# Designing a minibinder for a YjgF-family lipoprotein

The target is a lipoprotein of the YjgF family, and the chain shown may be just one of its domains.

Target sequence: MSELIRKNYSELGQVKGPYVHAVRHNETLYISGLTAFGTTSQGKCISEQAEEIFRQFHCIASAEKTALSALIKVTIFVTSLEDIDQLRVVLFRHFGENLPASSLVQVTQLFSTEINIEIEAMLALNLE

Starting binder, a 63-residue miniprotein: GRAFRRAIREIRNARTRKEVMRIFERIADKYEADGGKEIPAAEFSRVLDAVAERLQELIEAEQ

The two are predicted to dock like this:
């Protein structure tokens, strides 16, 4: 049976917009664009905001009883390509040996001028 | 410099993706801790390129 299961994760706080944290379809979890908004990393540099976003991804993966080694694809939106190597360090640390499919693109602006990176992801479920 | 060449050599000789990531973490931690004194930012960028290249070589070898 192919159902859509809409999920929110308490450790990421309450969603206050027209979306959920993730939707499961079959064995794939589609995760909304996550940012540092509302966290102590808001307003900080791209790499610090990225670390917070990955903390949220790790929380989701843990709740789903898996790990970021199960990431299928990420899409990374940044407001600047300056200091991209600092972001690359964060990405390598969190992806480790299990690299996902990836796009990284610059956009004019995200939700707030204090938000410099947003990442959405697809995560595989029920892997060993 | 010397630290740069040593880092590149270690990465290129890594035999597994796990070993690549172990070397990467050590070098990245040192680079961040000393503010780029041993490996300047431009050379560190090339270390990141070497990590990516070696991971791709090892992925290909596993096919």
């Amino acid at each position: 049976m192919s159902e859509l299961i809409r999920k929110n994760y308490s450790e990421l706080g309450q969603v206050k917009g027209p979306y959920v944290h993730a939707v499961r379809h079959n064995e794939t979890l589609y995760i909304s664009g996550l940012t540092a908004f509302g966290t102590t990393s808001q307003g900080k540099c791209i790499s610090e905001q990225a670390e917070e976003i990955f903390r949220q991804f790790h929380c989701i993966a843990s709740a789903e009883k898996t790990a970021l080694s199960a990431l299928i694809k990420v899409t990374i939106f940044v407001t600047s390509l300056e200091d991209i190597d600092q972001l690359r360090v964060v990405l390598f640390r969190h992806f480790g040996e299990n690299l996902p499919a990836s796009s990284l693109v610059q956009v004019t602006q995200l939700f707030s001028t204090e938000i410099n990176i947003e990442i959405e992801a697809m995560l595989a479920l029920n892997l060993e | 410099g010397r630290a740069f060449r040593r880092a590149i050599r270690e990465i290129r000789n890594a035999r597994t993706r796990k070993e690549v990531m172990r070397i990467f973490e050590r070098i990245a931690d040192k680079y961040e801790a000393d503010g780029g004194k041993e490996i300047p930012a431009a050379e560190f960028s090339r270390v990141l390129d070497a990590v990516a290249e070696r991971l791709q070589e090892l992925i290909e070898a596993e096919q």

The site comprises the target's helical residues D85, R88, V89, F92 and R93 and its loop residues G96, E97, N98 and L99. All structures and binding outcomes here are computational estimates, and none has been measured.

Every substitution is in the binder, and residues numbered above 63 belong to the target. Each variant is built from, and compared with, the incumbent, meaning the best design so far.

## The helix faces opposite D85, F92 and R93

What follows from A to G at position 28?

Prediction: Affinity is lower. A28, in helix 2, only grazes the target's V89 and R93, yet with glycine the binder can no longer be placed reliably. Glycine makes a backbone more flexible, so the cost may lie in a less stable helix.

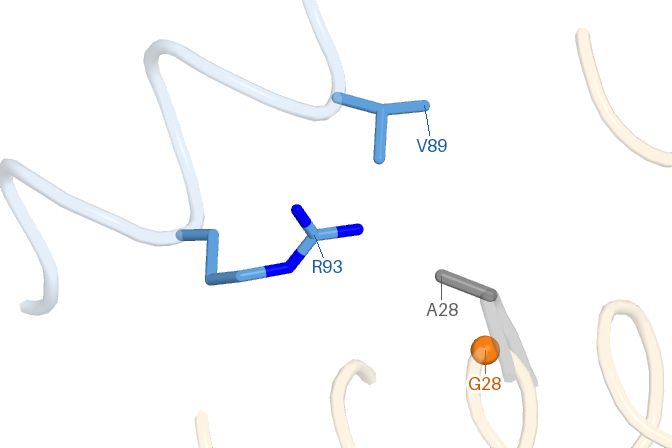
A to G at position 28 near V89 and R93, with the old side chain gray, the new one orange and target residues blue. Dashes in these pictures mark polar contacts in a single prediction; the text goes by what most predictions agree on, which may be fewer bonds.

How does the binder fare with K to E at position 18 and E to R at position 25?

Prediction: Affinity is about the same, and the incumbent stays. Both positions are in helix 2. K18 brushes the target's E97, whereas E18 brings a like charge close to it. R25 gives up the salt bridge with R93 and only skims R93 and G96. That bridge seems dispensable, although the substitutions could mask each other.

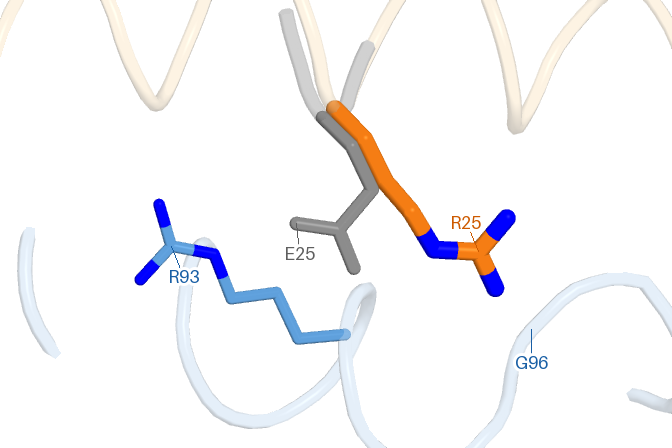
E to R at position 25, with the target's R93 and G96.

What is the effect of S to A at position 45?

Prediction: The variant is expected to be a weaker binder. S45, in helix 3, hydrogen bonds to the target's D85, and the alanine variant has no dependable docked structure. Alanine suits helices and is similar in size, so the missing hydroxyl is the likely cause.

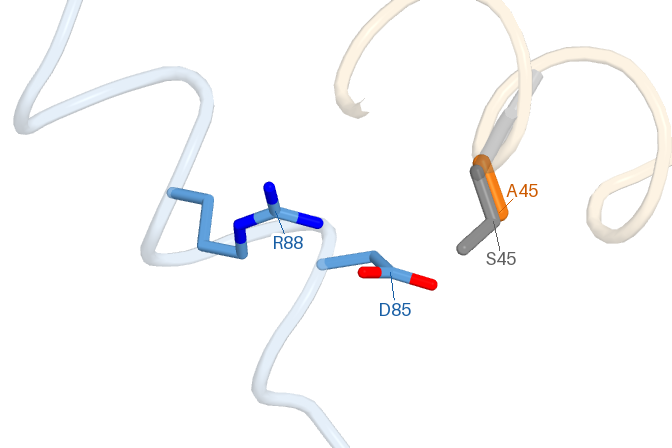
S to A at position 45, with the target's D85 and R88.

How does M to H at position 21 compare?

Prediction: There is no clear change, so M21 remains. This helix 2 methionine rests against the target's F92, G96 and E97. Histidine still meets G96 and hydrogen bonds to the backbone of F92 and R93. The new polar contacts may offset the lost packing.

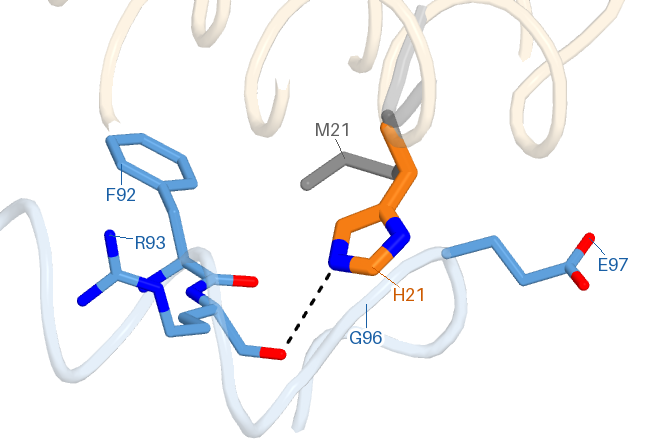
M to H at position 21, with the target's F92, R93, G96 and E97.

What comes of D to T at position 29 with V to H at position 51?

Prediction: Affinity holds roughly level, and neither substitution is kept. In helix 2, T29 replaces a salt bridge to the target's R93 with a glancing contact. In helix 3, H51 lies against F92 as valine does. The binder's M21 and L55 lose contact with F92, and its F24 with R93. The contacts do not explain why these losses cost so little.

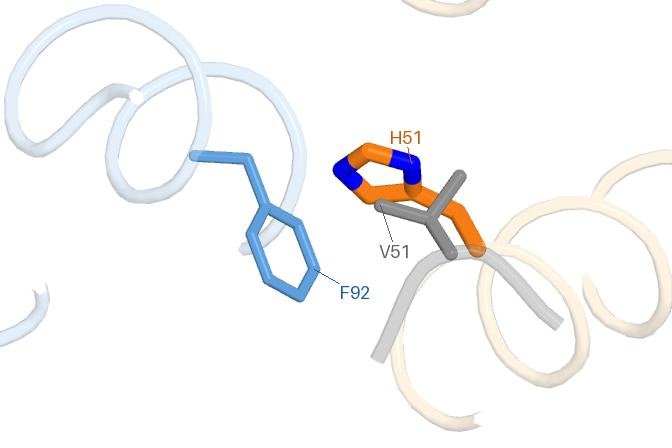
V to H at position 51, with the target's F92.

What does E to K at position 25 do?

Prediction: Binding is essentially unchanged, and E25 stays. Lysine makes no lasting contact with the target, so the salt bridge to R93 goes, and the binder's L55 also loses L99. Together with the arginine variant, this suggests that position 25 need not be acidic, perhaps because the binder's D29 and E32 also pair with R93.

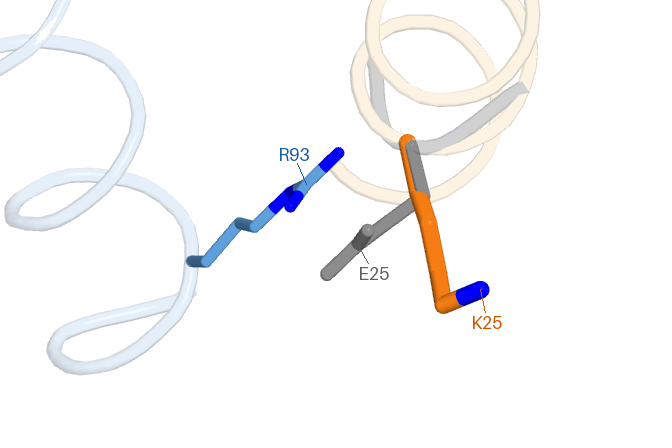
E to K at position 25, with the target's R93.

## The E97 loop and the nonpolar centre

What happens with R to H at position 17 and E to W at position 25?

Prediction: Affinity is far lower. In the incumbent, R17 of helix 2 hydrogen bonds to the backbone of the target's E97, and E25 pairs with R93. The variant's placement is uncertain. Histidine may be too short to reach the loop, or tryptophan too bulky beside R93, and this pair cannot separate the two.

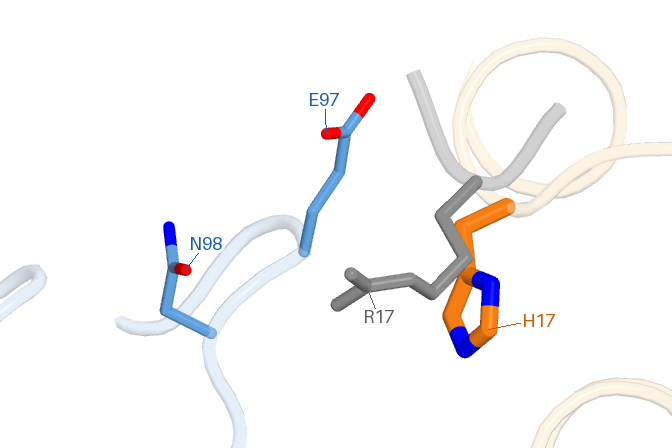
R to H at position 17, with the target's E97 and N98.

Where does R to Q at position 17, with L to I at position 48, leave the binder?

Prediction: It is expected to bind more weakly. L48, in helix 3, nestles among the target's D85, R88 and V89, while R17 holds the E97 backbone. No trustworthy complex emerges for the variant. Glutamine lacks arginine's reach and charge, and isoleucine branches nearer the backbone than leucine, so either could be responsible.

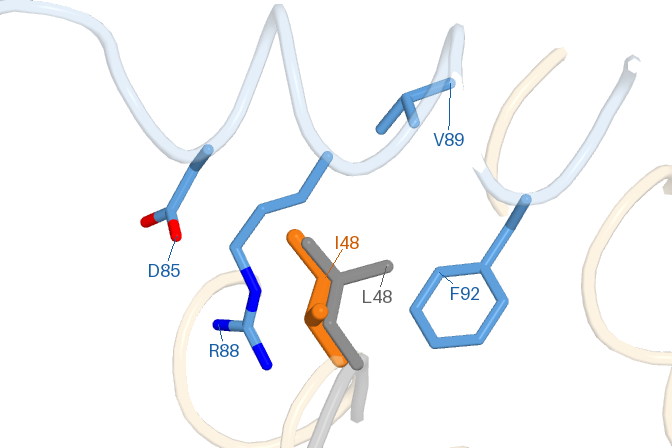
L to I at position 48, with the target's D85, R88, V89 and F92.

What results from K to R at position 18 and F to Y at position 24?

Prediction: The pair brings a large loss, and no binding arrangement is convincing. K18 lies at the edge near the target's E97, while F24, also in helix 2, presses against V89, F92 and R93. Burying a tyrosine hydroxyl in that largely nonpolar patch is a plausible cause, but neither substitution is tested alone.

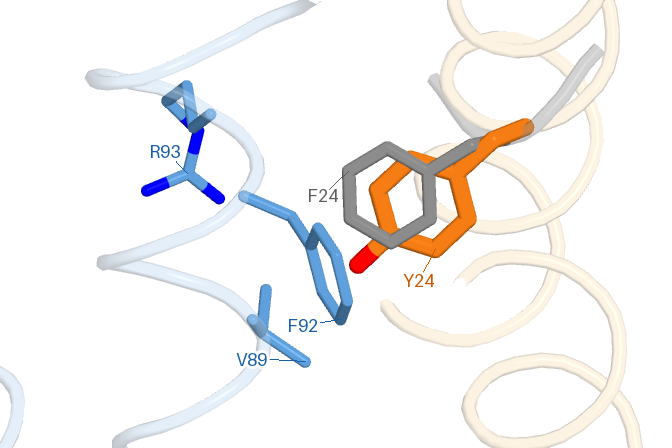
F to Y at position 24, with the target's V89, F92 and R93.

How does R to V at position 17 turn out?

Prediction: Affinity falls, and the binder's position on the target becomes doubtful. A valine side chain cannot make arginine's hydrogen bond to the E97 backbone. This substitution isolates position 17, and the idea that it needs a long, positively charged donor also fits the histidine and glutamine variants.

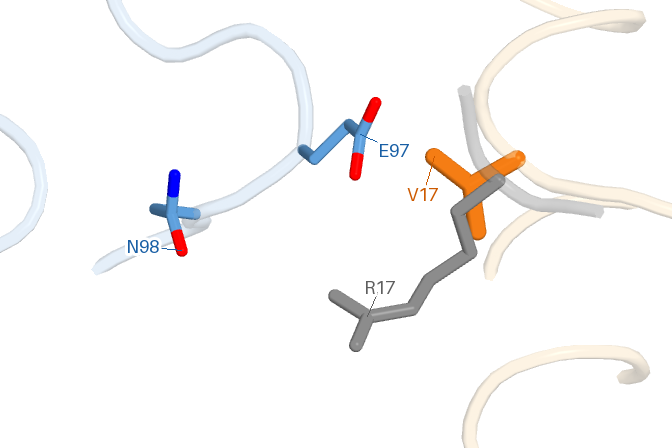
R to V at position 17, with the target's E97 and N98.

What is expected from L to F at position 48?

Prediction: The variant is a much weaker binder, with no reliable modelled complex. Leucine fits against the target's V89 and the side chains of D85 and R88. Phenylalanine is also hydrophobic but larger and more rigid, so shape probably matters here, as it may with isoleucine.

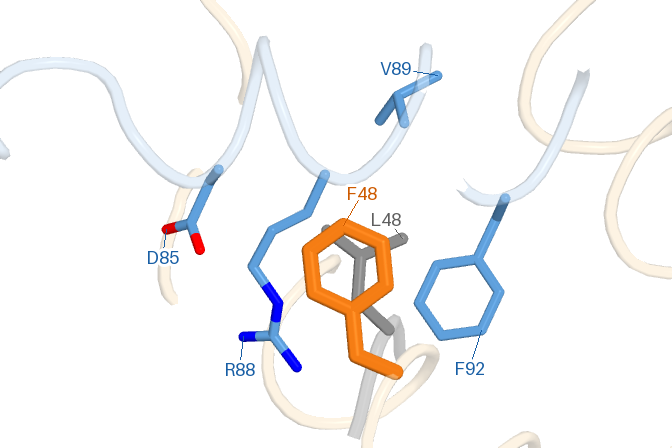
L to F at position 48, with the target's D85, R88, V89 and F92.

## R93 and the rim of the interface

What difference does D to N at position 29 make?

Prediction: Affinity is higher, and this variant becomes the incumbent. The salt bridge to the target's R93 becomes a hydrogen bond. With the binder's E25 and E32 already engaging that arginine, a neutral amide may ease crowding of negative charge while keeping a polar contact. Threonine, tried in a pair without gain, is also neutral but makes only a faint contact.

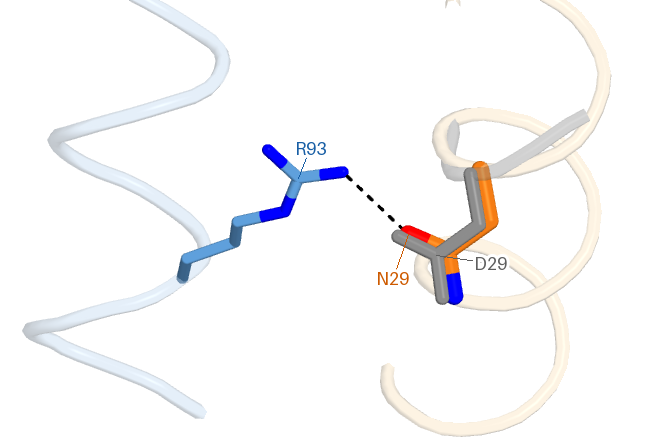
D to N at position 29, with the target's R93.

What do I to M at position 8 and A to G at position 52 bring?

Prediction: They give a gain, and both join N29 in the new incumbent. Position 8, in helix 1, has no persistent target contact with either residue. Position 52, in helix 3, just skims the target's F92 before and after. The contacts do not account for the gain, and neither substitution can be credited alone.

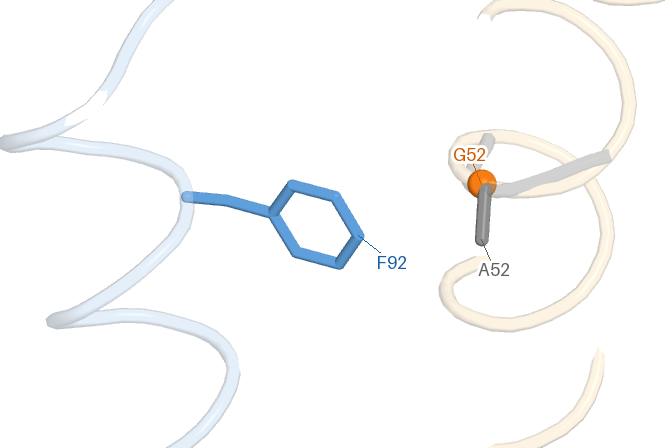
A to G at position 52, with the target's F92.

How does K to D at position 18 fare alongside S to L at position 45?

Prediction: Affinity drops sharply, and the docking is unreliable. In this incumbent K18 lies against the target's E97, which aspartate could repel, although glutamate was tolerated in an earlier pair. L45 has no hydroxyl for D85 and adds bulk. The alanine result makes position 45 a likely contributor, without clearing position 18.

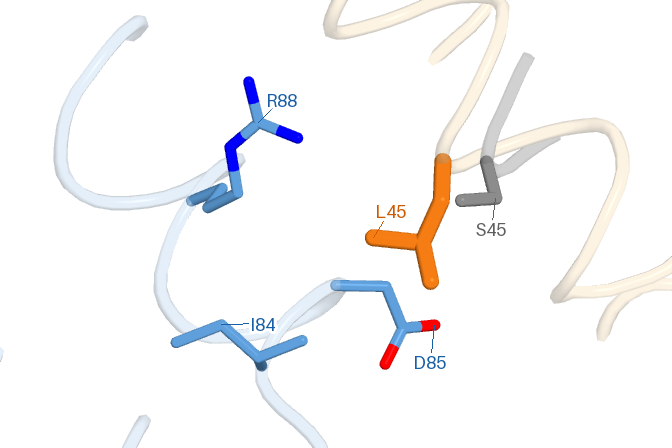
S to L at position 45, with the target's I84, D85 and R88.

What follows from A to P at position 41?

Prediction: Affinity is much the same, and alanine is retained. A41 makes no regular contact with the target, and proline only brushes D85. Proline often disrupts helices, but it is probably tolerated here because the position lies near the start of helix 3.

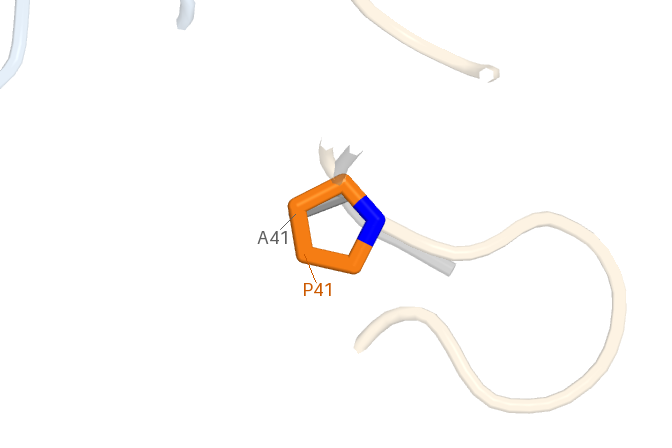
A to P at position 41, with no target residue close enough to be drawn.

What is the effect of Q to N at position 56?

Prediction: The variant is expected to be a stronger binder and takes over as incumbent. Both amides, in helix 3, make only light contact with the target's L99. Elsewhere, the binder's I59 now packs against L99 and its R17 against E97, while M21 loses F92. The shorter side chain may let the binder settle closer to the loop.

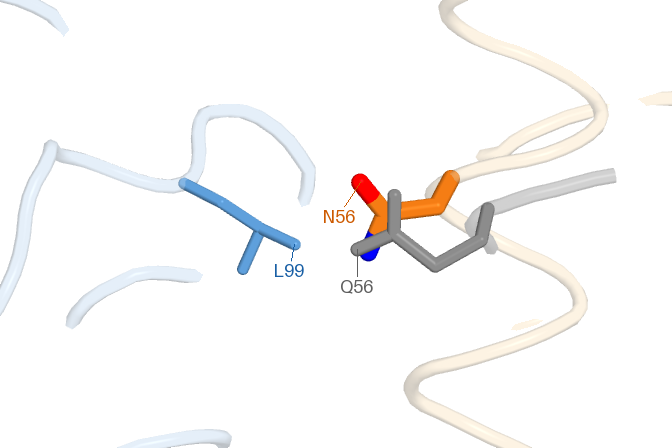
Q to N at position 56, with the target's L99.

## Helix 3 opposite D85 and R88

How does L to F at position 48 fare in this incumbent?

Prediction: Affinity is again far lower. L48 now touches the target's F92 as well as D85, R88 and V89, and the phenylalanine variant has no credible placement. The same result in two backgrounds suggests that the space is too tight for the ring.

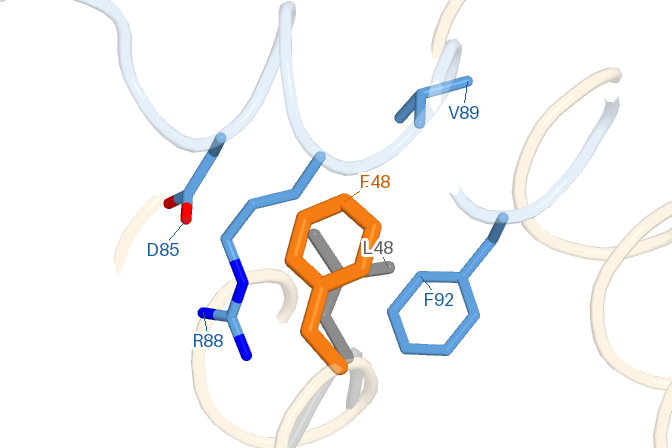
L to F at position 48, with the target's D85, R88, V89 and F92.

What comes of S to M at position 45 with D to E at position 49?

Prediction: The result is a large loss, and the incumbent stands. M45 lies against the target's D85 without serine's hydrogen bond. E49 only grazes R88, where aspartate forms a salt bridge. The binder's L48 also loses R88, and its I59 loses L99. The longer side chains may displace helix 3, though their separate effects are unknown.

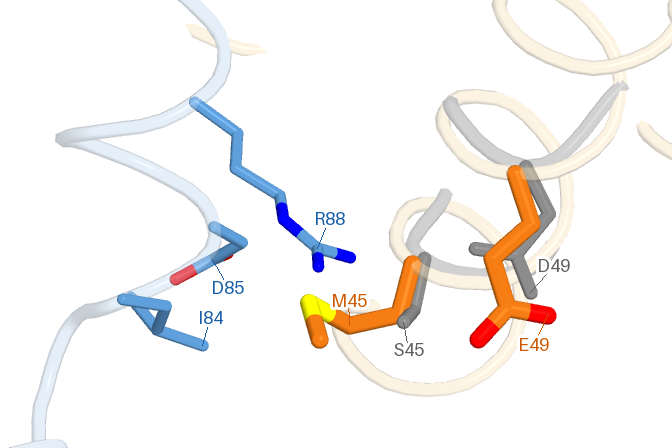
S to M at position 45 and D to E at position 49, with the target's I84, D85 and R88.

## The complex as a whole

The best design carries I to M at position 8, D to N at position 29, A to G at position 52 and Q to N at position 56. Its predicted affinity is far higher than the starting binder's, and its interface is modelled with confidence.

Final sequence: GRAFRRAMREIRNARTRKEVMRIFERIANKYEADGGKEIPAAEFSRVLDAVGERLNELIEAEQ

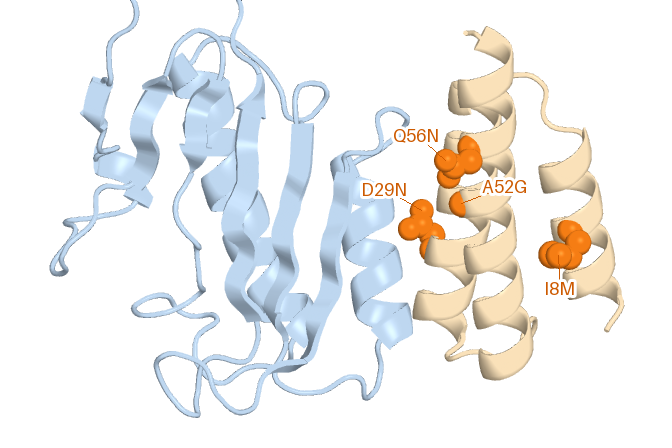
The whole final complex, with the target pale blue, the binder pale orange and side chains that differ from the start as orange spheres.

## What this target wants

The predictions favor a nonpolar centre, with the binder's F24, F44, L48, V51, L55 and I59 covering the target's V89, F92 and L99. Leucine is preferred at position 48, and phenylalanine is the safer choice at position 24.

Around that centre, they favor a long, charged donor at position 17 for the E97 backbone and a small hydroxyl at position 45 for D85. Aspartate at position 49 pairs with R88, though its role is never isolated. Opposite R93, a neutral amide at position 29 does better than another acid beside E25 and E32. Near L99, the shorter amide is preferred at position 56. Positions 21, 25, 41 and 51 tolerate some change.

The predictions argue against an aromatic ring at position 48, glycine at position 28, shortening R17 and removing the S45 hydroxyl.